User: The target is a PA14 domain-containing protein from Fusarium: MSSAQGFITSTQPGRFTATFNIDDGVYVFSGNVNPPTQPFQSNFATLEYNSVESLGGFQQFNGIIGSGNEVSFTFSDGTAIKGPLDIPVNPASQVSGTGSWSLS

The starting nanobody, numbered sequentially along its chain, is: QVQLVESGGGLVQAGGSLRLSCAASGSSSSLNSVGWYRQAPGKQRELVAAIYDDGSTYYADSVKGRFTLSRDNAKNTVYLQMNSLKPEDTAVYYCNVGRYGNYWGQGTQVTVSS

Structure prediction before any mutation:
């Protein structure tokens, strides 16, 4: 299990991107959450992953946004994205979602 | 481009205290949001504390209550006060601006002996 540092942005309800630098590559996850949540943001997010090959294609995840002033997403392959929220989200929300990785 | 320099590390006995400094150099930009990370031998770098431009803070559970962040805008410096240090706090400590910076400095070594 490896880790990388990055950030999460969401400027529209229910949509977000998560961006991580790994070696010379920038990996971006573009996802949607259900139910839609208020916009959320984490400037100091962490990605936990098995290998860079797992950071590709379409993915499903579950998560919690707001609990303990954090966001946490767990993907079906064991990949995780988490970090402190820059702005509180109240009430906390359990979510599920889908999205895809891209390499920039 | 913001360059950050860590300082203030050293050897201390368990239960002791150290204050780390994170100062900006090479740029006139103010420090807005700063995260402190640590990396112990054989482990991944982990976020331990962060201070945001509005003054709000985050602390990992492992350091909550023992570590305190503060900022001195006149010196463009962020401080990490580490109290009640434990041997498991031994690591190289780094500061970083997160979203806006991919640059990692040399870090400052903290060693806590029992």
């Amino acid at each position: 299990m490896s880790s990388a540092q990055g950030f999460i942005t969401s400027t529209q309800p229910g949509r977000f991107t998560a961006t991580f630098n790994i070696d010379d590559g920038v990996y971006v996850f573009s996802g949607n959450v259900n139910p839609p949540t208020q916009p959320f943001q984490s400037n100091f997010a962490t990605l936990e992953y098995n290998s860079v090959e797992s950071l590709g294609g379409f993915q499903q995840f579950n998560g919690i946004i707001g609990s303990g002033n954090e966001v946490s997403f767990t993907f079906s392959d064991g990949t995780a994205i988490k970090g402190p929220l820059d702005i509180p989200v109240n009430p906390a929300s359990q979510v599920s979602g889908t999205g895809s990785w891209s390499l920039s | 481009q913001v360059q950050l320099v860590e300082s203030g590390g050293g050897l201390v006995q368990a239960g002791g205290s150290l204050r780390l400094s994170c100062a900006a150099s090479g740029s006139s930009s103010s420090l807005n949001s700063v995260g402190w990370y640590r990396q112990a031998p054989g482990k991944q770098r982990e976020l331990v504390a962060a201070i945001y431009d509005d003054g709000s803070t985050y602390y990992a559970d492992s350091v909550k209550g023992r570590f305190t962040l503060s900022r001195d805008n006149a010196k463009n410096t962020v401080y990490l006060q580490m109290n009640s240090l434990k041997p498991e706090d031994t690591a190289v400590y780094y500061c970083n601006v997160g979203r806006y910076g991919n640059y990692w400095g040399q870090g400052t070594q903290v060693t806590v002996s029992s």

All structures and mutation effects here are computed predictions, not measurements.

The binder's Asn102, in CDR3, rests against the target's Asn21. Is the Asn102Gln mutant predicted to bind worse than the starting design, our reference?

Expert: No, they're comparable, so the reference stays. The longer glutamine only grazes Asn21, while the binder's Tyr37 meets the target's Phe44, and binder residues Gln44 and Arg45 reach the target's Ser3. These changes may offset one another.

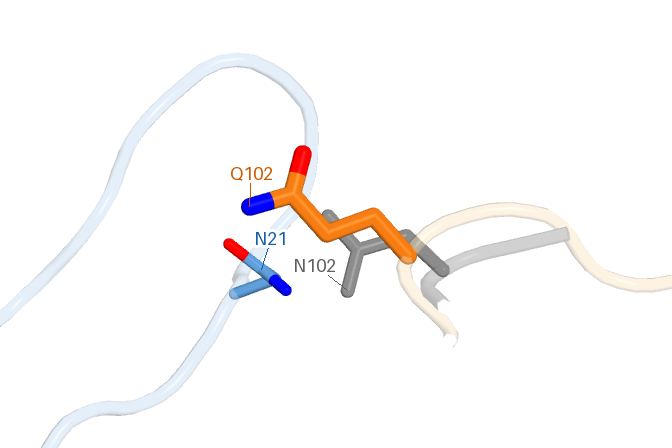
Asn102Gln is shown beside the target's Asn21, with the old side chain gray, the new one orange and the target blue. Only one of the repeated predictions is pictured each time, with dashes for its possible hydrogen bonds; the text goes by what most predictions agree on, which may be fewer bonds.

User: Val34, in CDR1, brushes the target's Phe44. If we swap in Val34Trp, does the binder hold on any differently?

Expert: Yes, it is predicted to lose much of its hold, and no reliable binding pose emerges. This position usually points into the nanobody core, where tryptophan may disrupt the fold.

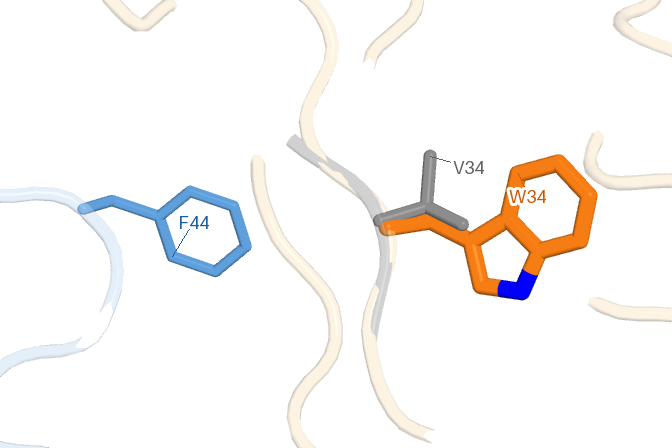
Val34Trp is overlaid on the reference pose near the target's Phe44.

User: Tyr58, in CDR2, lies against the target's Pro84. Is binding lower or higher after Tyr58Phe?

Expert: Neither; predicted binding is essentially the same, and tyrosine stays. Phenylalanine touches the target's Glu70 as well as Pro84, and the binder's Gln44 meets the target's Met1. The tyrosine hydroxyl appears dispensable.

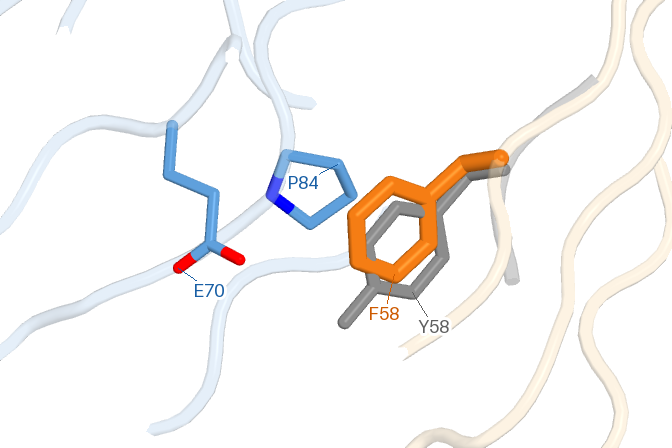
Tyr58Phe is shown with the target's Glu70 and Pro84.

User: Asn32, in CDR1, makes no consistent contact with the target. Should Asn32Gly be considered a gain-of-binding mutation?

Expert: No, predicted binding falls sharply, leaving the binder's placement uncertain. Direct contacts don't explain this, though glycine's flexibility may unsettle the loop.

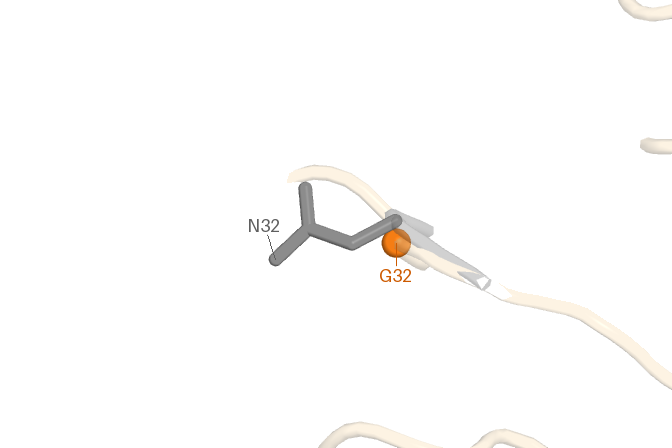
Asn32Gly is laid onto the reference pose, with no target residue near enough to draw.

User: Val97, in CDR3, lightly touches the target's Phe44. How would binding shift if the binder took on Val97Trp?

Expert: It is not expected to shift, so valine stays. Tryptophan only skims the target's Asn43 and Phe44, while the binder's Gln44 picks up the target's Ser3. The extra bulk seems to find room without adding useful packing.

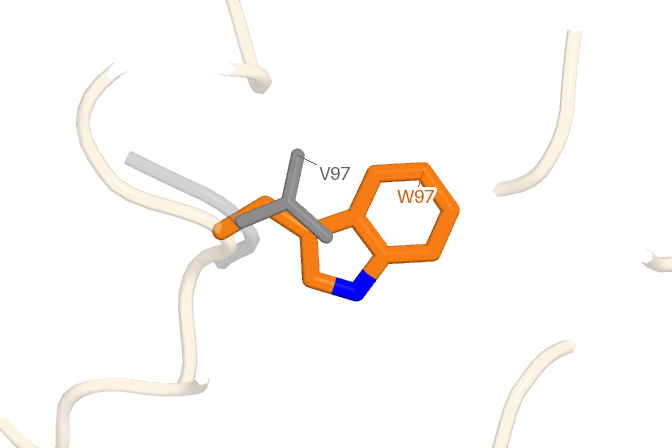
Val97Trp is shown with no target residue close enough to include.

User: Ser33, in CDR1, sits against the target's Phe44. Would you tag Ser33Arg as better, worse or a tie?

Expert: Worse, by a wide predicted margin, with no dependable pose. A long, charged arginine probably cannot fit where serine meets the ring.

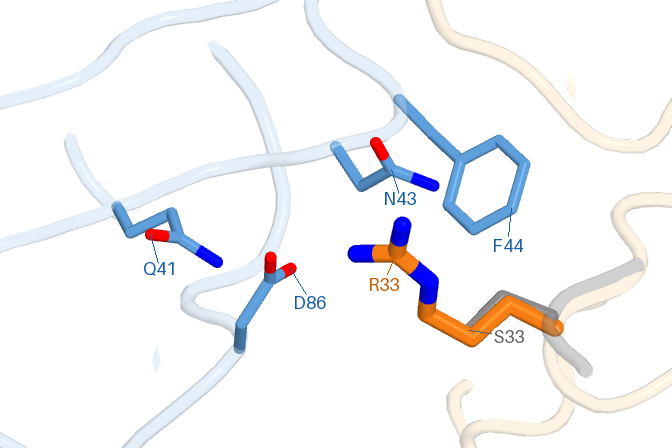
Ser33Arg is overlaid on the reference pose with the target's Gln41, Asn43, Phe44 and Asp86.

User: Gly35, in CDR1, just reaches the target's Phe44. Is the Gly35Phe mutant worse at binding than the reference?

Expert: Yes, it is predicted to be worse, and its contacts are uncertain. Having no side chain, glycine may leave space for Phe44 that a second ring would take away.

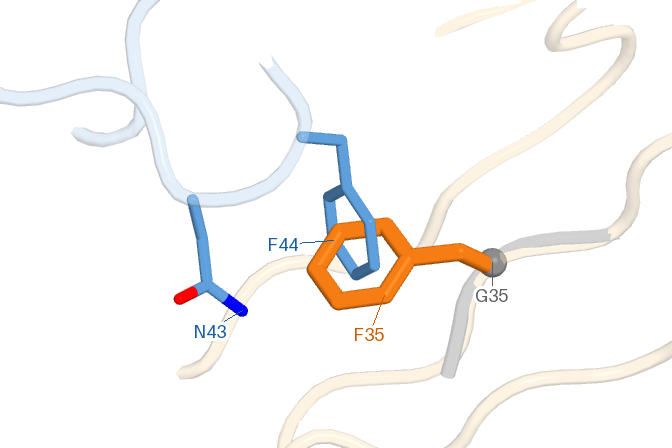
Gly35Phe is placed on the reference pose beside the target's Asn43 and Phe44.

User: Back at the binder's Ser33, which contacts the target's Phe44, does swapping in Ser33Phe change the hold?

Expert: Yes, the modelled hold is far weaker, with no clear docking arrangement. Aromatic rings can stack, but they need room. Since arginine and phenylalanine both fare badly, size is a likelier cause than charge.

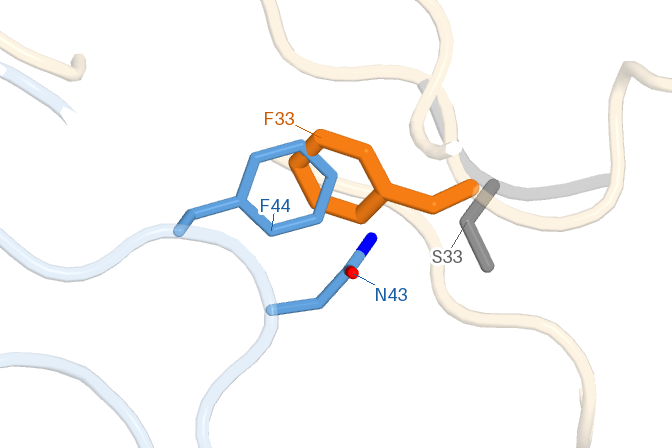
Ser33Phe is overlaid on the reference pose near the target's Asn43 and Phe44.

User: Gly98, in CDR3, grazes the target's Asn43 and Phe44. Is binding lower or higher after Gly98Ala?

Expert: Lower in the prediction, and the pose is unreliable. Even a methyl group may crowd this spot, or the loop may need backbone angles that favor glycine.

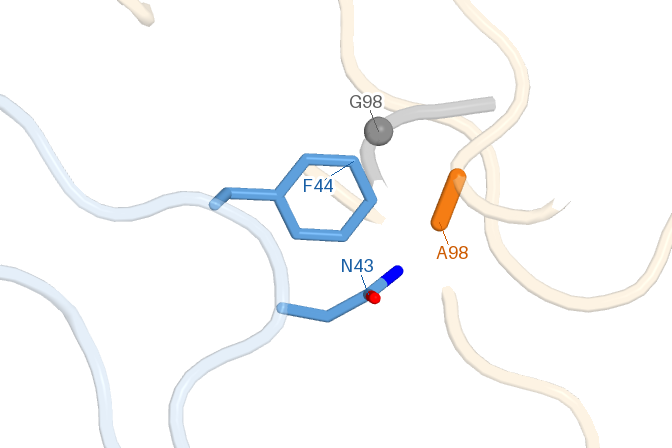
Gly98Ala is laid onto the reference pose with the target's Asn43 and Phe44.

User: Gly98Tyr puts a ring at that same lightly touching position. Does it count as a gain-of-binding mutation?

Expert: No, the computed loss is large, and no convincing complex emerges. A greater penalty than alanine's fits crowding, which could keep neighboring Arg99 from making its backbone hydrogen bond with the target's Asn43.

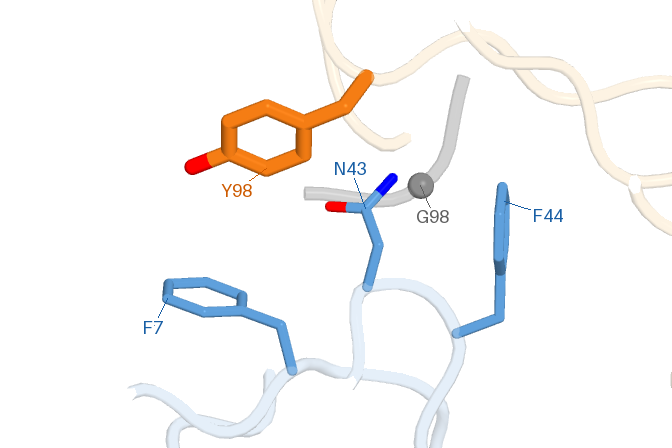
Gly98Tyr is overlaid on the reference pose with the target's Phe7, Asn43 and Phe44.

User: How would binding shift with Gly98Asp, replacing that glycine beside the target's Asn43 and Phe44 with an acid?

Expert: It is expected to weaken greatly, again without a trustworthy pose. Aspartate may add the cost of burying a charge to that of fitting any side chain here.

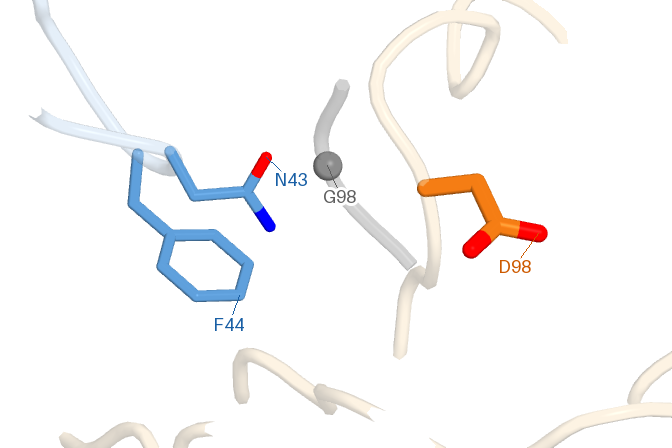
Gly98Asp is placed on the reference pose near the target's Asn43 and Phe44.

User: The binder's Gly35 has only a glancing contact with the target's Phe44. Is Gly35Asp better, worse or a tie?

Expert: Far worse in the prediction, with the binder's position unsettled. Both replacements suggest a need for empty space, and a carboxylate stripped of water beside a nonpolar ring could explain why aspartate costs more than phenylalanine.

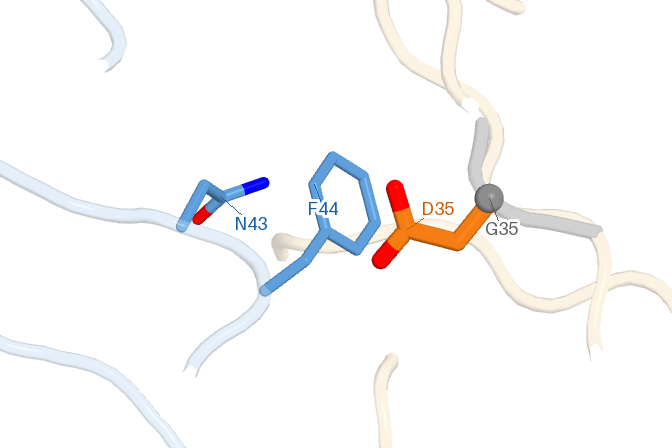
Gly35Asp is overlaid on the reference pose beside the target's Asn43 and Phe44.

User: Arg99, in CDR3, lies against the target's Phe7 and Asn43, sharing a backbone-to-backbone hydrogen bond with the latter. Does Arg99Asn bind worse than the reference?

Expert: Yes, predicted binding is worse, and no new contacts can be assigned with confidence. Asparagine could make the same backbone bond, so the loss probably reflects the packing that arginine's longer side chain supplies. The starting design remains the reference.

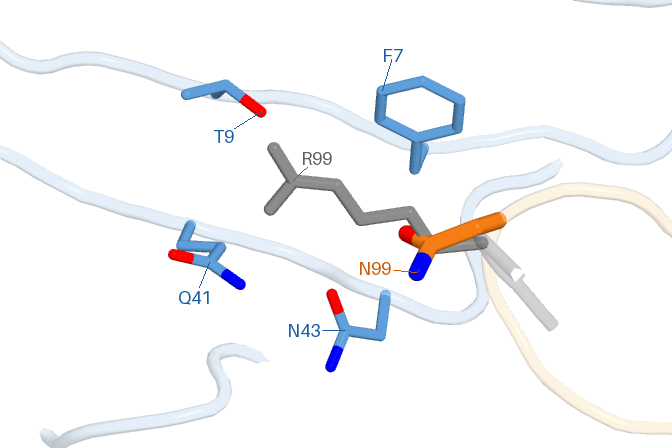
Arg99Asn is shown with the target's Phe7, Thr9, Gln41 and Asn43.

User: The binder's Tyr58 rests on the target's Pro84. If we swap in Tyr58Trp, does it hold on any differently?

Expert: Yes, it is predicted to hold on better, and this mutant becomes the reference. Tryptophan lies against the target's Pro84 and Glu70 and hydrogen-bonds to Glu70. Phenylalanine touches both without a gain, so the benefit likely comes from the indole NH donating that bond, perhaps helped by the broader ring.

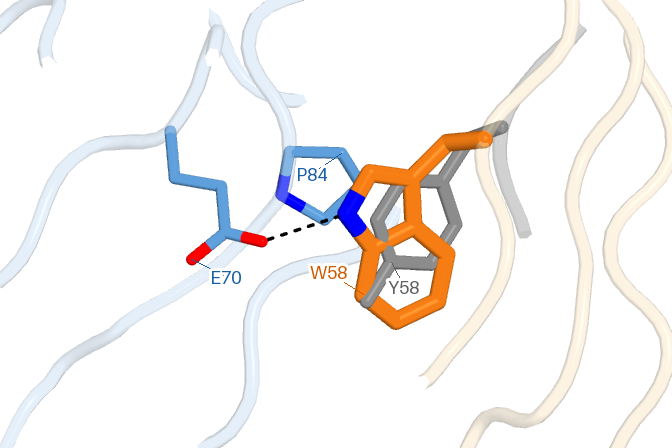
Tyr58Trp is shown beside the target's Glu70 and Pro84.

User: Tyr52, in CDR2, contacts the target's Phe44 and Asp86 and hydrogen-bonds to Asp86. Is binding lower or higher after Tyr52Arg?

Expert: Higher, as modelled, so Arg52 joins Trp58 in the reference. Arginine stays against Asp86 and hydrogen-bonds to the backbone of the target's Leu85. The binder's Ser33 trades its Phe44 contact for a hydrogen bond to the target's Asn43. Positive charge may suit the nearby aspartate, but removing the rigid ring may also let the surfaces settle together.

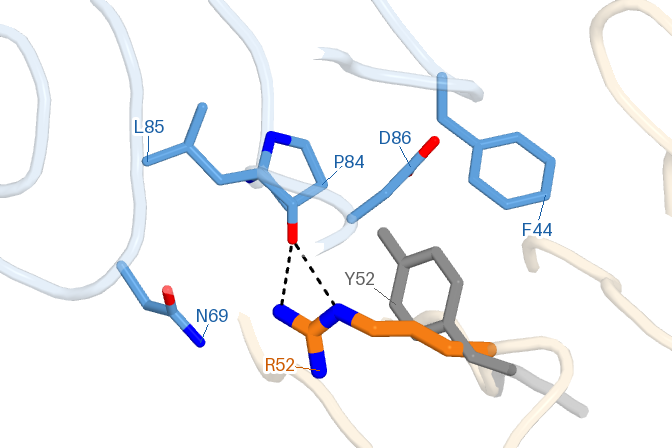
Tyr52Arg is shown among the target's Phe44, Asn69, Pro84, Leu85 and Asp86.

User: Ala50, in CDR2, nestles against the target's Phe44. Should Ala50Trp be considered a gain-of-binding mutation?

Expert: No, predicted binding drops steeply and no reliable pose remains, so alanine stays. Its methyl group probably fills the available space, leaving none for an indole.

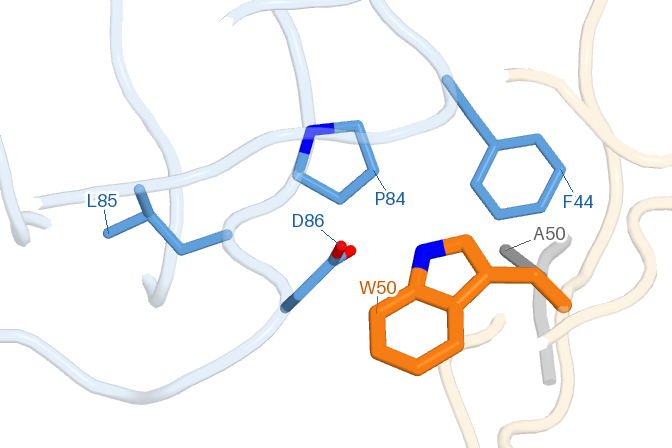
Ala50Trp is shown with the target's Phe44, Pro84, Leu85 and Asp86.

User: The binder's Arg52 touches the target's Asp86 and bonds to the Leu85 backbone. How would binding shift with Arg52Leu?

Expert: It is expected to strengthen, making this the new reference. Leucine gives up the Leu85 bond but fits against the target's Pro84 and Asp86. The binder's Asp53 gains hydrogen bonds to the target's Gln41 and Asn43 and, through its own backbone, to Asp86. Meanwhile, the binder's Ser33 and the backbones of Val97 and Arg99 each lose a hydrogen bond to Asn43, though Arg99 still pairs with that residue's backbone.

A compact, nonpolar side chain plausibly suits the proline and lets Asp53 approach. Since leucine outdoes arginine, positive charge seems unnecessary here.

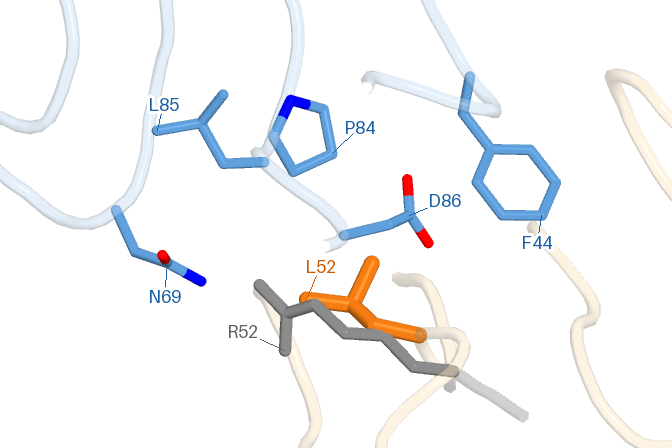
Arg52Leu is shown among the target's Phe44, Asn69, Pro84, Leu85 and Asp86.

User: Which design comes out best overall?

Expert: The one carrying Tyr52Leu and Tyr58Trp, which has a confidently modelled interface and is predicted to bind far better than the start: QVQLVESGGGLVQAGGSLRLSCAASGSSSSLNSVGWYRQAPGKQRELVAAILDDGSTWYADSVKGRFTLSRDNAKNTVYLQMNSLKPEDTAVYYCNVGRYGNYWGQGTQVTVSS

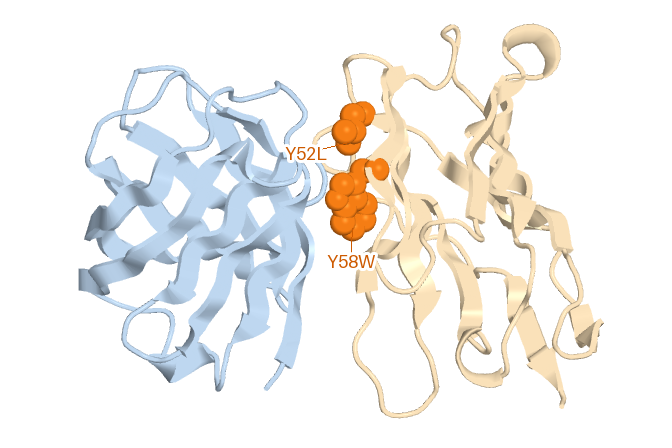
The final complex shows the target in pale blue and the binder in pale orange, with Leu52 and Trp58 as orange spheres.

User: What does this target want from a binder?

Expert: The predictions favor a close fit around the target's Phe44, an aromatic ring on a strand, supplied by the binder's Tyr37, Leu47 and Ala50. In CDR2, they favor a compact hydrophobic residue at 52 against the target's Pro84, and an aromatic at 58 that covers the same proline while donating a hydrogen bond to the target's Glu70. The binder's Asp53 adds hydrogen bonds despite sitting near the like-charged Asp86 of the target, though no mutant tests its contribution.

In CDR3, they favor the long Arg99, which reaches the target's Phe7, Thr9 and Asn43 and hydrogen-bonds to Gln41. The framework also takes part, with Gln44 against the target's Ser2 and Ser3, and Tyr37 and Trp104 against the target's Gln5, but these positions are likewise untested. Binder positions 97 and 102 tolerate the replacements tried without benefit.

The predictions argue against bulk at binder positions 33, 34 and 50, against replacing Gly35 or Gly98, and against glycine at 32 or a short side chain at 99. Around the target's Phe44, they favor keeping the smallest residues small.